Biochemist: The target is a putative pterin-4-alpha-carbinolamine dehydratase from Bacteria, and the binder is an antibody Fv with a heavy chain (HC) and a light chain (LC), each numbered sequentially.

Target: MELSEKKCISCEGAGSALADEEVEAMLMQIPGWEVSGIRIERTFRLSNFVEAMKLANQIAEIAEQENHHPDLHISWGKVRVELSTHSVGGLSENDFIVAAKINKIWDREEHEQAI

Starting binder, which serves as the first reference: VH: DVQLQESGPSLVKPSQTLSLTCSVTGDPDIESPYSWIRKFPGNRLEYMGFVYFNGNAYYNPSLKSRISITRDTSKNQYYLDLNSVTTEDTATYYCANENLDYWGQGTLVTVSA VL: DIVLTQSPATLSVTPGNSVSLSCRASQSISDKLHWYQQKSHESPRLLIKYADELESGIPSRFSGSGSGTDFTLSINSVETEDFGMYFCQQDKEKLPTFGGGTKLEIK

Structure prediction before any mutation:
Amino acid sequence: MELSEKKCISCEGAGSALADEEVEAMLMQIPGWEVSGIRIERTFRLSNFVEAMKLANQIAEIAEQENHHPDLHISWGKVRVELSTHSVGGLSENDFIVAAKINKIWDREEHEQAI
Amino acid sequence: DVQLQESGPSLVKPSQTLSLTCSVTGDPDIESPYSWIRKFPGNRLEYMGFVYFNGNAYYNPSLKSRISITRDTSKNQYYLDLNSVTTEDTATYYCANENLDYWGQGTLVTVSA
Amino acid sequence: DIVLTQSPATLSVTPGNSVSLSCRASQSISDKLHWYQQKSHESPRLLIKYADELESGIPSRFSGSGSGTDFTLSINSVETEDFGMYFCQQDKEKLPTFGGGTKLEIK
């Protein structure tokens, strides 16, 4: 099952953060994301501020559906998205599930804009 | 607003344990991790470590054998214990939030016989 | 550990002139470089985050640039309130590290 098709689960009963090997394997499934500190992140570039806000709102919908929320840094033509799981002290599968769903939104919008 | 206040002794003898408290108010993210940083005489800054809401901590490897960072969630307080101190541990100690954009005022701790 | 090397160690400037402060990382940290000001008896104050993003409330005479290993903090038309210590900090790796600082002083 692809990450974008999975559903986030509560981490309070799930235990520990992912091991480095697991992180590397999952990172390969979400192109454009990188590990930074204790987080994964991706910066999306857009044509103006309105388009940045549009993407941010689509990300908010995903975050609410999954009950797993990124930090968003929004400026003119740019959205930086950061994901981590404080409750497990690192990265969890939920971080990668949300990232994959964001990629799916981005890939669809990129094709629409090209048309 | 997030506000941080360090408290603890200003003078500690060599070989003893340095113990400091950080009191935090105004942070809406109750699961936010908090950090300890120190500044030595001569203006060198050293990140010491942080602790998550669940009590898991990450320590600077140079301090790992001597440091403990813990928290009391009911009081929203964070604690630094540094064991077996020497005069080289004389520094101003700060607590700060995860992103290091909110810092306490700092407390000078002198290690002296 | 990622080492941040700041230069010069001390920079003397007459108010009204412009300066640039350098921070070099021992390996690529992409844009994960942040700049702080610390005046005597004060806590560090965040000026610039992510290499070039000016923090809210910081005067526009401050700007940052760079990516990878080489970063610059620029102060256009230095004011007397700008004198003090300047530190760079990275958080690309789990262990944040700081540069050794540049002291900005009146000439």

The structures and the outcomes we discuss are all computed by a structure prediction model, not measured, and real binding may differ. First, LC p.Glu93Gly, in CDR-L3. I'd welcome your opinion on whether it pushes the affinity of the binder up or down.

Structural biologist: Down, by the prediction, so the reference stays. In the reference, LC Glu93 only grazes the target's Gly37. Glycine removes both the side chain and its negative charge, and the model no longer settles on a clear placement for the binder. So slight a contact doesn't explain the drop.

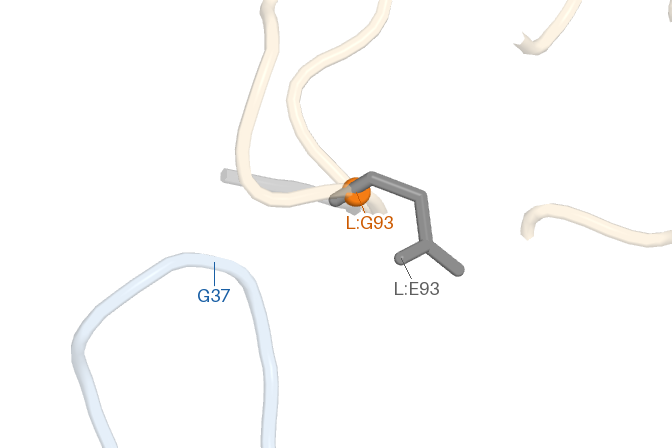
LC p.Glu93Gly laid onto the earlier design's pose, with the old side chain gray, the new one orange and the target's Gly37 blue. Here and below, any dashes link polar atoms that lie close in one sampled model; the discussion ignores those that don't recur across predictions.

Biochemist: Next door in CDR-L3, consider LC p.Lys94Arg. Does it raise, lower, or preserve binding to the target?

Structural biologist: It lowers it, according to the model, and the reference is unchanged. LC Lys94 lies against the target's Ile38. Arginine keeps the positive charge and is a little larger, yet the variant has no well-defined pose, so there are no new contacts to compare. The old one alone doesn't tell us why it falls behind.

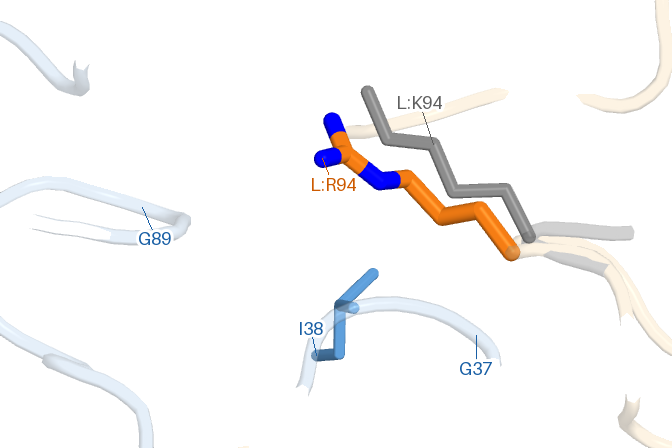
LC p.Lys94Arg laid onto the earlier design's pose, with the target's Gly37, Ile38 and Gly89.

Biochemist: Back to LC position 93, this time with the charge kept: p.Glu93Asp. Is that a neutral change as far as binding goes?

Structural biologist: No, it's predicted to be detrimental, and the reference holds. Aspartate has the same charge as glutamate on a shorter side chain. Once more the model can't place the variant with any certainty, and the faint touch on the target's Gly37 is too little to account for the loss.

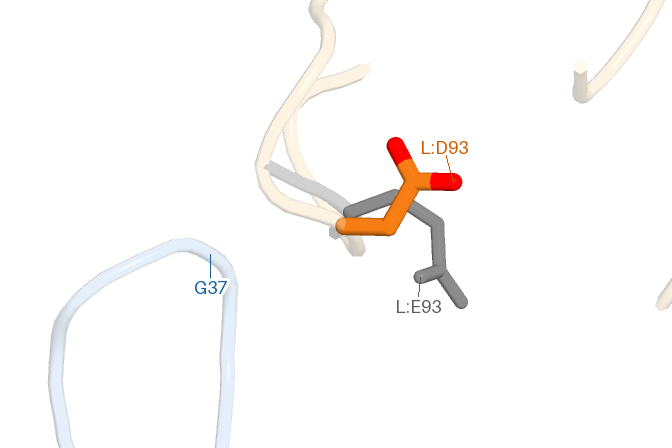
LC p.Glu93Asp laid onto the earlier design's pose, with the target's Gly37.

Biochemist: Now the heavy chain: HC p.Asn56Phe, in CDR-H2. Up or down in affinity, in your opinion?

Structural biologist: Down, in the model's estimate, so we keep the reference. HC Asn56 is a small polar residue that just reaches the target's Val88. Phenylalanine puts a bulky, rigid aromatic ring there, and the predicted pose becomes unreliable. Perhaps the ring is hard to fit at this edge, but without a trustworthy pose that is only a guess.

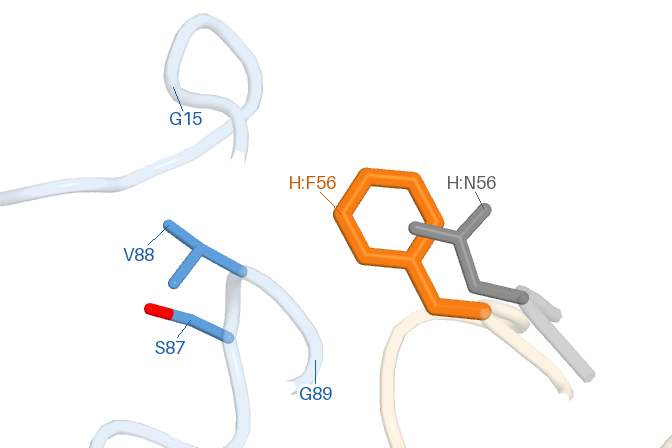
HC p.Asn56Phe, with the target's Gly15, Ser87, Val88 and Gly89.

Biochemist: Consider LC p.Lys94Ser. Does it raise, lower, or preserve binding?

Structural biologist: It's expected to lower it, and the reference remains. LC Lys94 rests its long side chain on the target's Ile38. Serine is short and uncharged, so it probably can't cover that residue in the same way. The variant's own pose is too uncertain to confirm this.

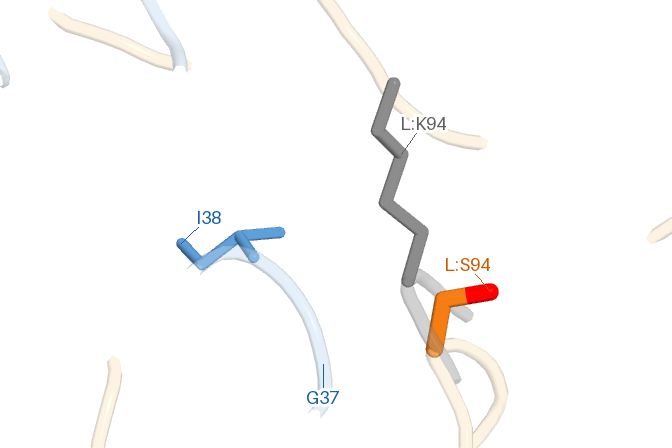
LC p.Lys94Ser, with the target's Gly37 and Ile38.

Biochemist: In CDR-L2, take LC p.Tyr50Arg. Is it neutral for binding?

Structural biologist: No, it's predicted to be beneficial, and this variant becomes the reference. LC Tyr50 packs against the target's Arg80 and hydrogen-bonds to its Glu82. Arg50 still packs on Arg80, despite the like charges, and forms a salt bridge with the target's Glu41. That new charge pairing is a likely reason for the gain. Elsewhere, LC Asp91 gains a backbone-to-backbone hydrogen bond with Gly37, while LC Asp31 loses its salt bridge with Arg80.

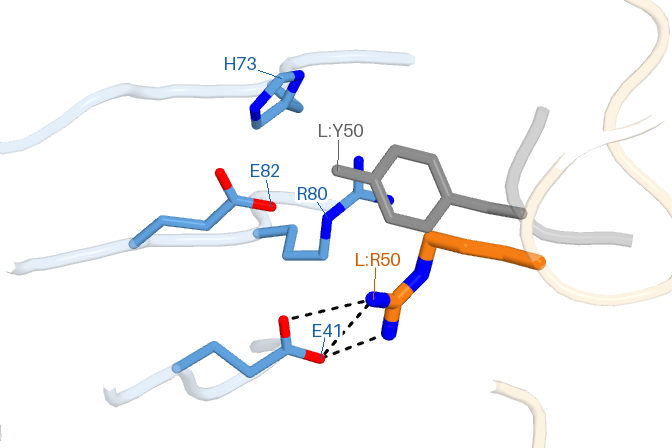
LC p.Tyr50Arg, with the target's Glu41, His73, Arg80 and Glu82.

Biochemist: With Arg50 in place, I'd like your view of HC p.Asn99Arg, in CDR-H3. Does affinity go up or down?

Structural biologist: Up, and by a large margin in the prediction, so it is carried forward as the new reference. HC Asn99 makes only a marginal contact with the target's Arg39. Arg99 sits near that same arginine, which is a like-charge cost, but it forms salt bridges with the target's Asp71 and Glu82. Two acidic partners plausibly outweigh one repulsive neighbour.

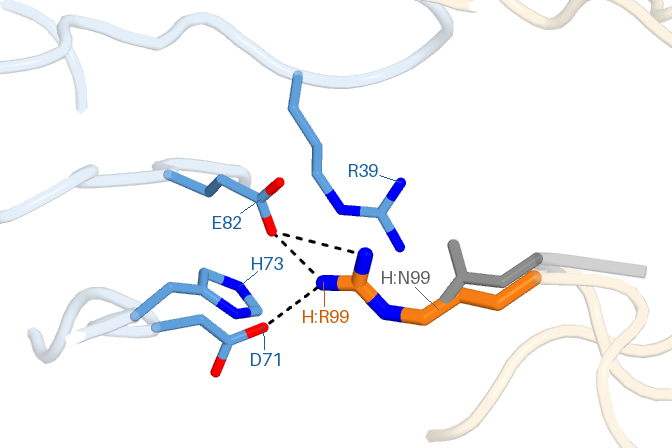
HC p.Asn99Arg, with the target's Arg39, Asp71, His73 and Glu82.

Biochemist: Two changes together now: HC p.Tyr52Thr in CDR-H2 and HC p.Glu98Tyr in CDR-H3. Do they raise, lower, or preserve binding?

Structural biologist: They lower it, as modelled, and the reference stands. HC Tyr52 spreads over the target's Ile38, His86, Gly89 and Gly90, whereas Thr52 keeps only Gly89. HC Glu98 packs on Ile38 and pairs with Arg39; Tyr98 keeps the packing but, being uncharged, loses the salt bridge. Both losses may matter, and this variant can't divide the blame between them.

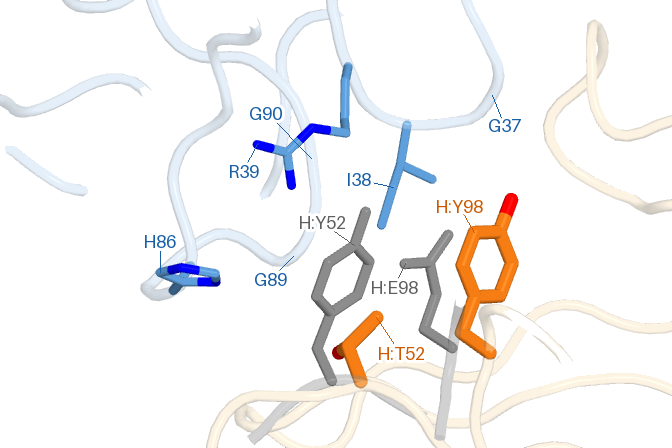
HC p.Tyr52Thr and p.Glu98Tyr, with the target's Gly37, Ile38, Arg39, His86, Gly89 and Gly90.

Biochemist: In CDR-L3, LC p.Asp91Gln removes a negative charge. Is it a neutral change as far as binding goes?

Structural biologist: Yes, about neutral by the prediction, and the reference is kept. LC Asp91 meets the target's Gly37 through a backbone-to-backbone hydrogen bond, and Gln91 does the same. Since the side chain isn't part of that bond, it makes sense that swapping it costs little.

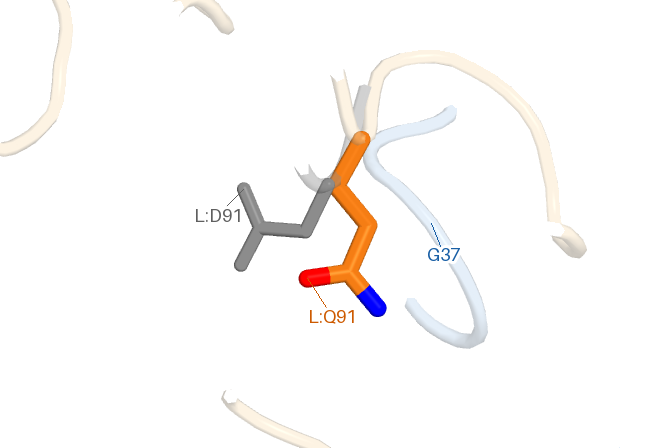
LC p.Asp91Gln, with the target's Gly37.

Biochemist: Another pair, both swaps between basic residues: LC p.Lys32Arg in CDR-L1 and LC p.Arg50Lys in CDR-L2. Up or down?

Structural biologist: Down, the model suggests, so neither is adopted. That isn't obvious from the contacts. Arg32 keeps the salt bridge of LC Lys32 with the target's Glu41 and adds packing and a hydrogen bond on Ser36. Lys50 keeps the Glu41 salt bridge and the packing on Arg80. Nothing listed as lost explains the result, and the two changes aren't separated.

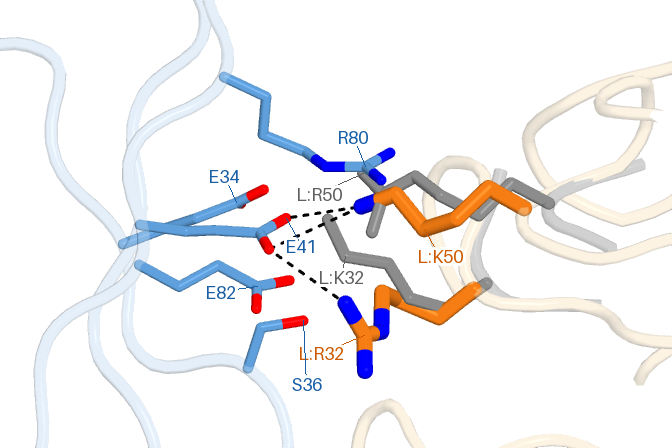
LC p.Lys32Arg and p.Arg50Lys, with the target's Glu34, Ser36, Glu41, Arg80 and Glu82.

Biochemist: Consider HC p.Pro33Phe in CDR-H1 with HC p.Phe50Met in CDR-H2. Do they raise, lower, or preserve binding to the target?

Structural biologist: The prediction is that they lower it, and the reference holds its place. HC Pro33 packs on the target's His86; Phe33 covers both His86 and Ile38. HC Phe50 sits firmly on Ile38, but Met50 hardly meets it. Around them, HC Tyr52 loses Ile38 and Gly90, and the side chain of HC Asn54 loses its hydrogen bond to the backbone of Val88. The larger ring at 33 may disturb its neighbours, though the pair leaves each change's share unknown.

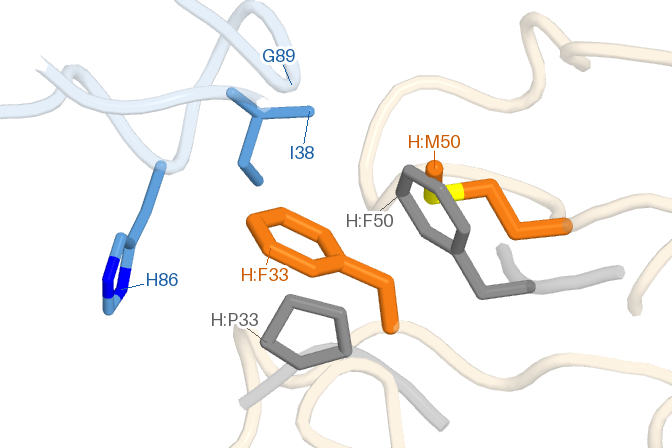
HC p.Pro33Phe and p.Phe50Met, with the target's Ile38, His86 and Gly89.

Biochemist: HC p.Tyr52Leu is a single change in CDR-H2, from an aromatic residue to an aliphatic one. Is it neutral?

Structural biologist: No, it's computed to be detrimental, and the reference doesn't move. HC Tyr52 packs on the target's Ile38, His86, Gly89 and Gly90, while Leu52 retains only Gly89. Leucine is greasy enough but smaller, so lost coverage is the likely reason. HC Pro33 also comes away from His86, and a new hydrogen bond from HC Glu31 to His86 doesn't make up for it.

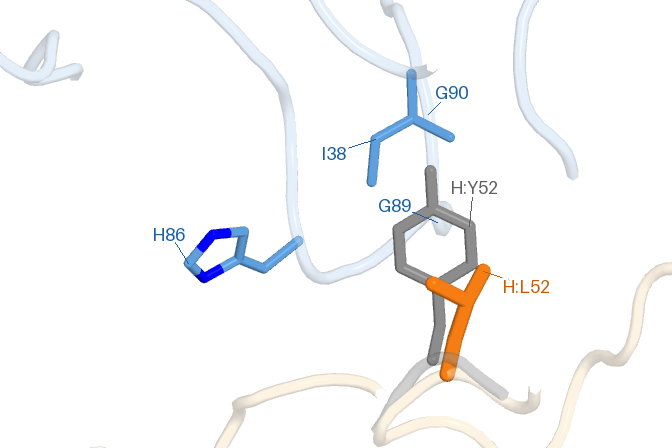
HC p.Tyr52Leu, with the target's Ile38, His86, Gly89 and Gly90.

Biochemist: Then HC p.Pro33Tyr, alone in CDR-H1. Which way does affinity go?

Structural biologist: Down, and the predicted loss is large; the reference stays. HC Pro33 packs on the target's His86, but Tyr33 shifts to Ile38. The neighbours suffer as well: HC Tyr52 loses Gly90, HC Asn54 loses its bond to the Val88 backbone, and HC Glu98 no longer packs on Ile38. A side chain much bulkier than proline probably crowds this spot.

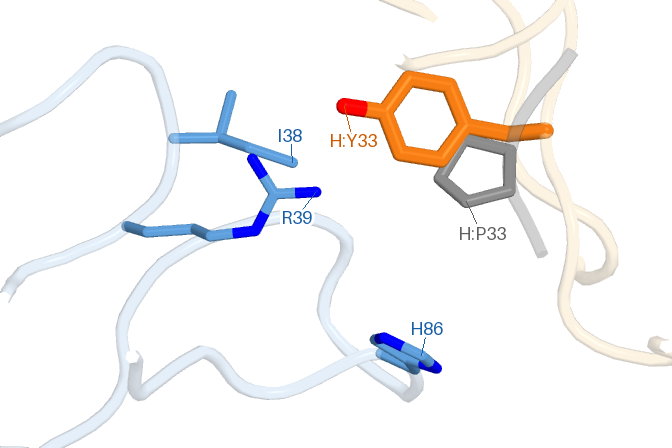
HC p.Pro33Tyr, with the target's Ile38, Arg39 and His86.

Biochemist: In CDR-H3, consider HC p.Glu98Val. Does it raise, lower, or preserve binding?

Structural biologist: It lowers it, again by a large predicted margin, so Glu98 stays in the reference. Val98 still packs on the target's Ile38, as HC Glu98 does, but it can't form the salt bridge with Arg39. Losing the negative charge beside that arginine is the likeliest reason. HC Tyr52 also loses Ile38, and HC Asn54 its bond to the Val88 backbone.

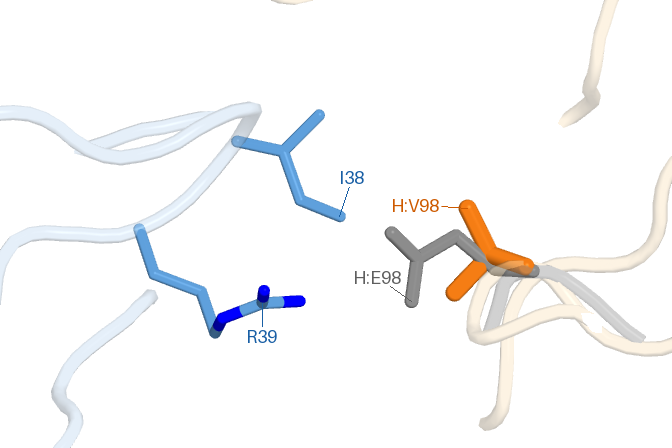
HC p.Glu98Val, with the target's Ile38 and Arg39.

Biochemist: Here is a pair across the chains: HC p.Asn56Lys in CDR-H2 and LC p.Lys94Arg in CDR-L3. Is it neutral for binding?

Structural biologist: No, the pair is predicted to be beneficial, and it becomes the reference. HC Asn56 gives up a side-chain hydrogen bond to the Val88 backbone, and Lys56 packs on the target's Gly89 instead. LC Lys94 only skims Gly37 and Ile38, whereas Arg94 forms a salt bridge with the target's Asp20. That charge pairing may help, but p.Lys94Arg alone ranks worse in the starting design, so the credit belongs to the pair in this context.

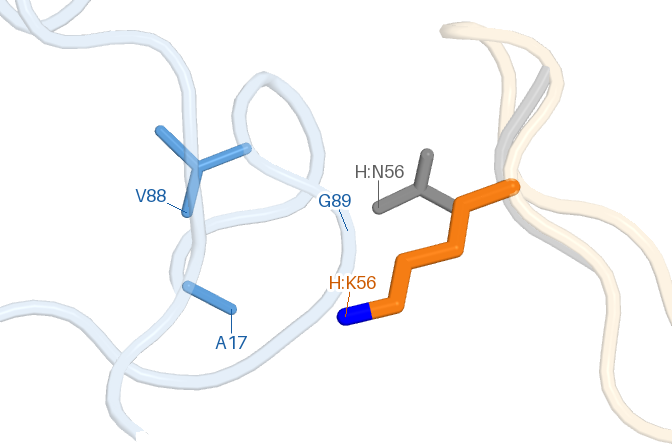
HC p.Asn56Lys, with the target's Ala17, Val88 and Gly89.

Biochemist: From there, LC p.Arg50Tyr in CDR-L2 comes with LC p.Glu93Gly in CDR-L3. Up or down, in your opinion?

Structural biologist: Down, the model predicts, and the reference is retained. LC Arg50 has its salt bridge with the target's Glu41; Tyr50 replaces it with a hydrogen bond and packs on Glu41 and Arg80. Gly93 gains backbone-to-backbone hydrogen bonds with Val35 and Gly37. Against that, HC Glu31 loses its backbone hydrogen bond to His86, and HC Pro33 its packing there. The lost charge pairing at 50 may contribute, but the changes come together.

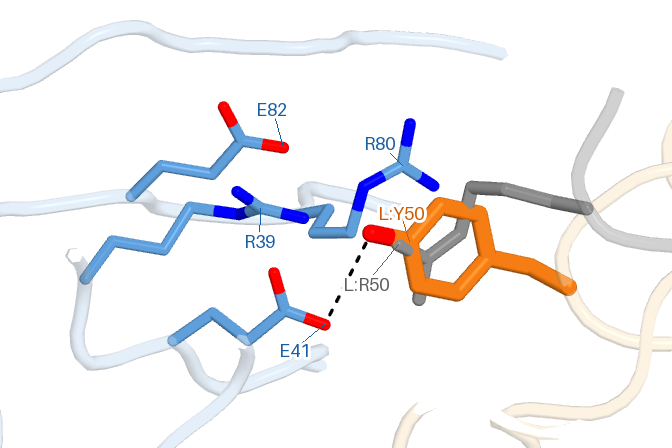
LC p.Arg50Tyr, with the target's Arg39, Glu41, Arg80 and Glu82.

Biochemist: So which design leads overall, and what does this target want from a binder?

Structural biologist: The best is the variant with HC p.Asn56Lys and p.Asn99Arg plus LC p.Tyr50Arg and p.Lys94Arg, predicted to be far better than the start.

Final binder: VH: DVQLQESGPSLVKPSQTLSLTCSVTGDPDIESPYSWIRKFPGNRLEYMGFVYFNGKAYYNPSLKSRISITRDTSKNQYYLDLNSVTTEDTATYYCANERLDYWGQGTLVTVSA VL: DIVLTQSPATLSVTPGNSVSLSCRASQSISDKLHWYQQKSHESPRLLIKRADELESGIPSRFSGSGSGTDFTLSINSVETEDFGMYFCQQDKERLPTFGGGTKLEIK

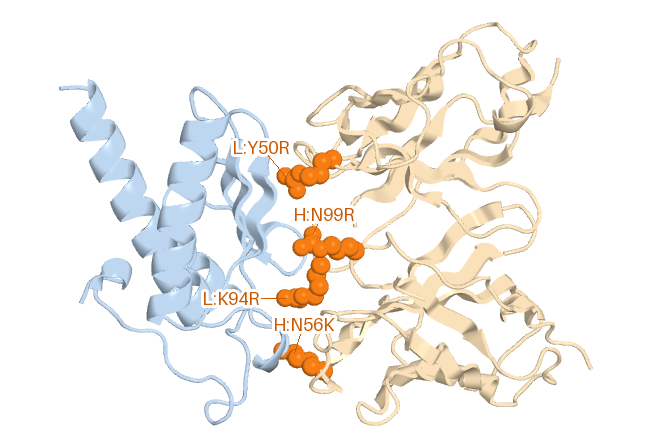
The whole final complex, target pale blue and binder pale orange, with the side chains that differ from the start as orange spheres.

Structural biologist: The predictions favor charges matched to the target's own. HC 99 wants a long basic side chain: Arg99 reaches Asp71 and Glu82, and gives the largest gain of any variant. LC 50 favors arginine, facing Glu41; tyrosine ranks lower, though its second test is in a pair, and lysine is tried only alongside another change. HC 98 needs an acid opposite Arg39, since valine alone is very costly and tyrosine also fails, in a pair.

Packing matters around Ile38, His86 and the glycines at 89 and 90. HC 52 wants a broad aromatic, tyrosine, and leucine is too small a substitute. HC 33 is best left as compact proline: tyrosine is strongly disfavored, and phenylalanine fails in a pair. HC Phe50 covers Ile38 well, but methionine is never tested alone.

Biochemist: And the remaining positions?

Structural biologist: HC Lys56 and LC Arg94 are favored together, with their separate shares unknown; phenylalanine at HC 56 and serine at LC 94 are best avoided. LC 93 should stay glutamate, for reasons the contacts don't reveal. LC 91 tolerates a side-chain swap because its backbone does the work. In short, the predictions advise against removing the acid facing Arg39, shrinking the aromatic at HC 52, or crowding HC 33.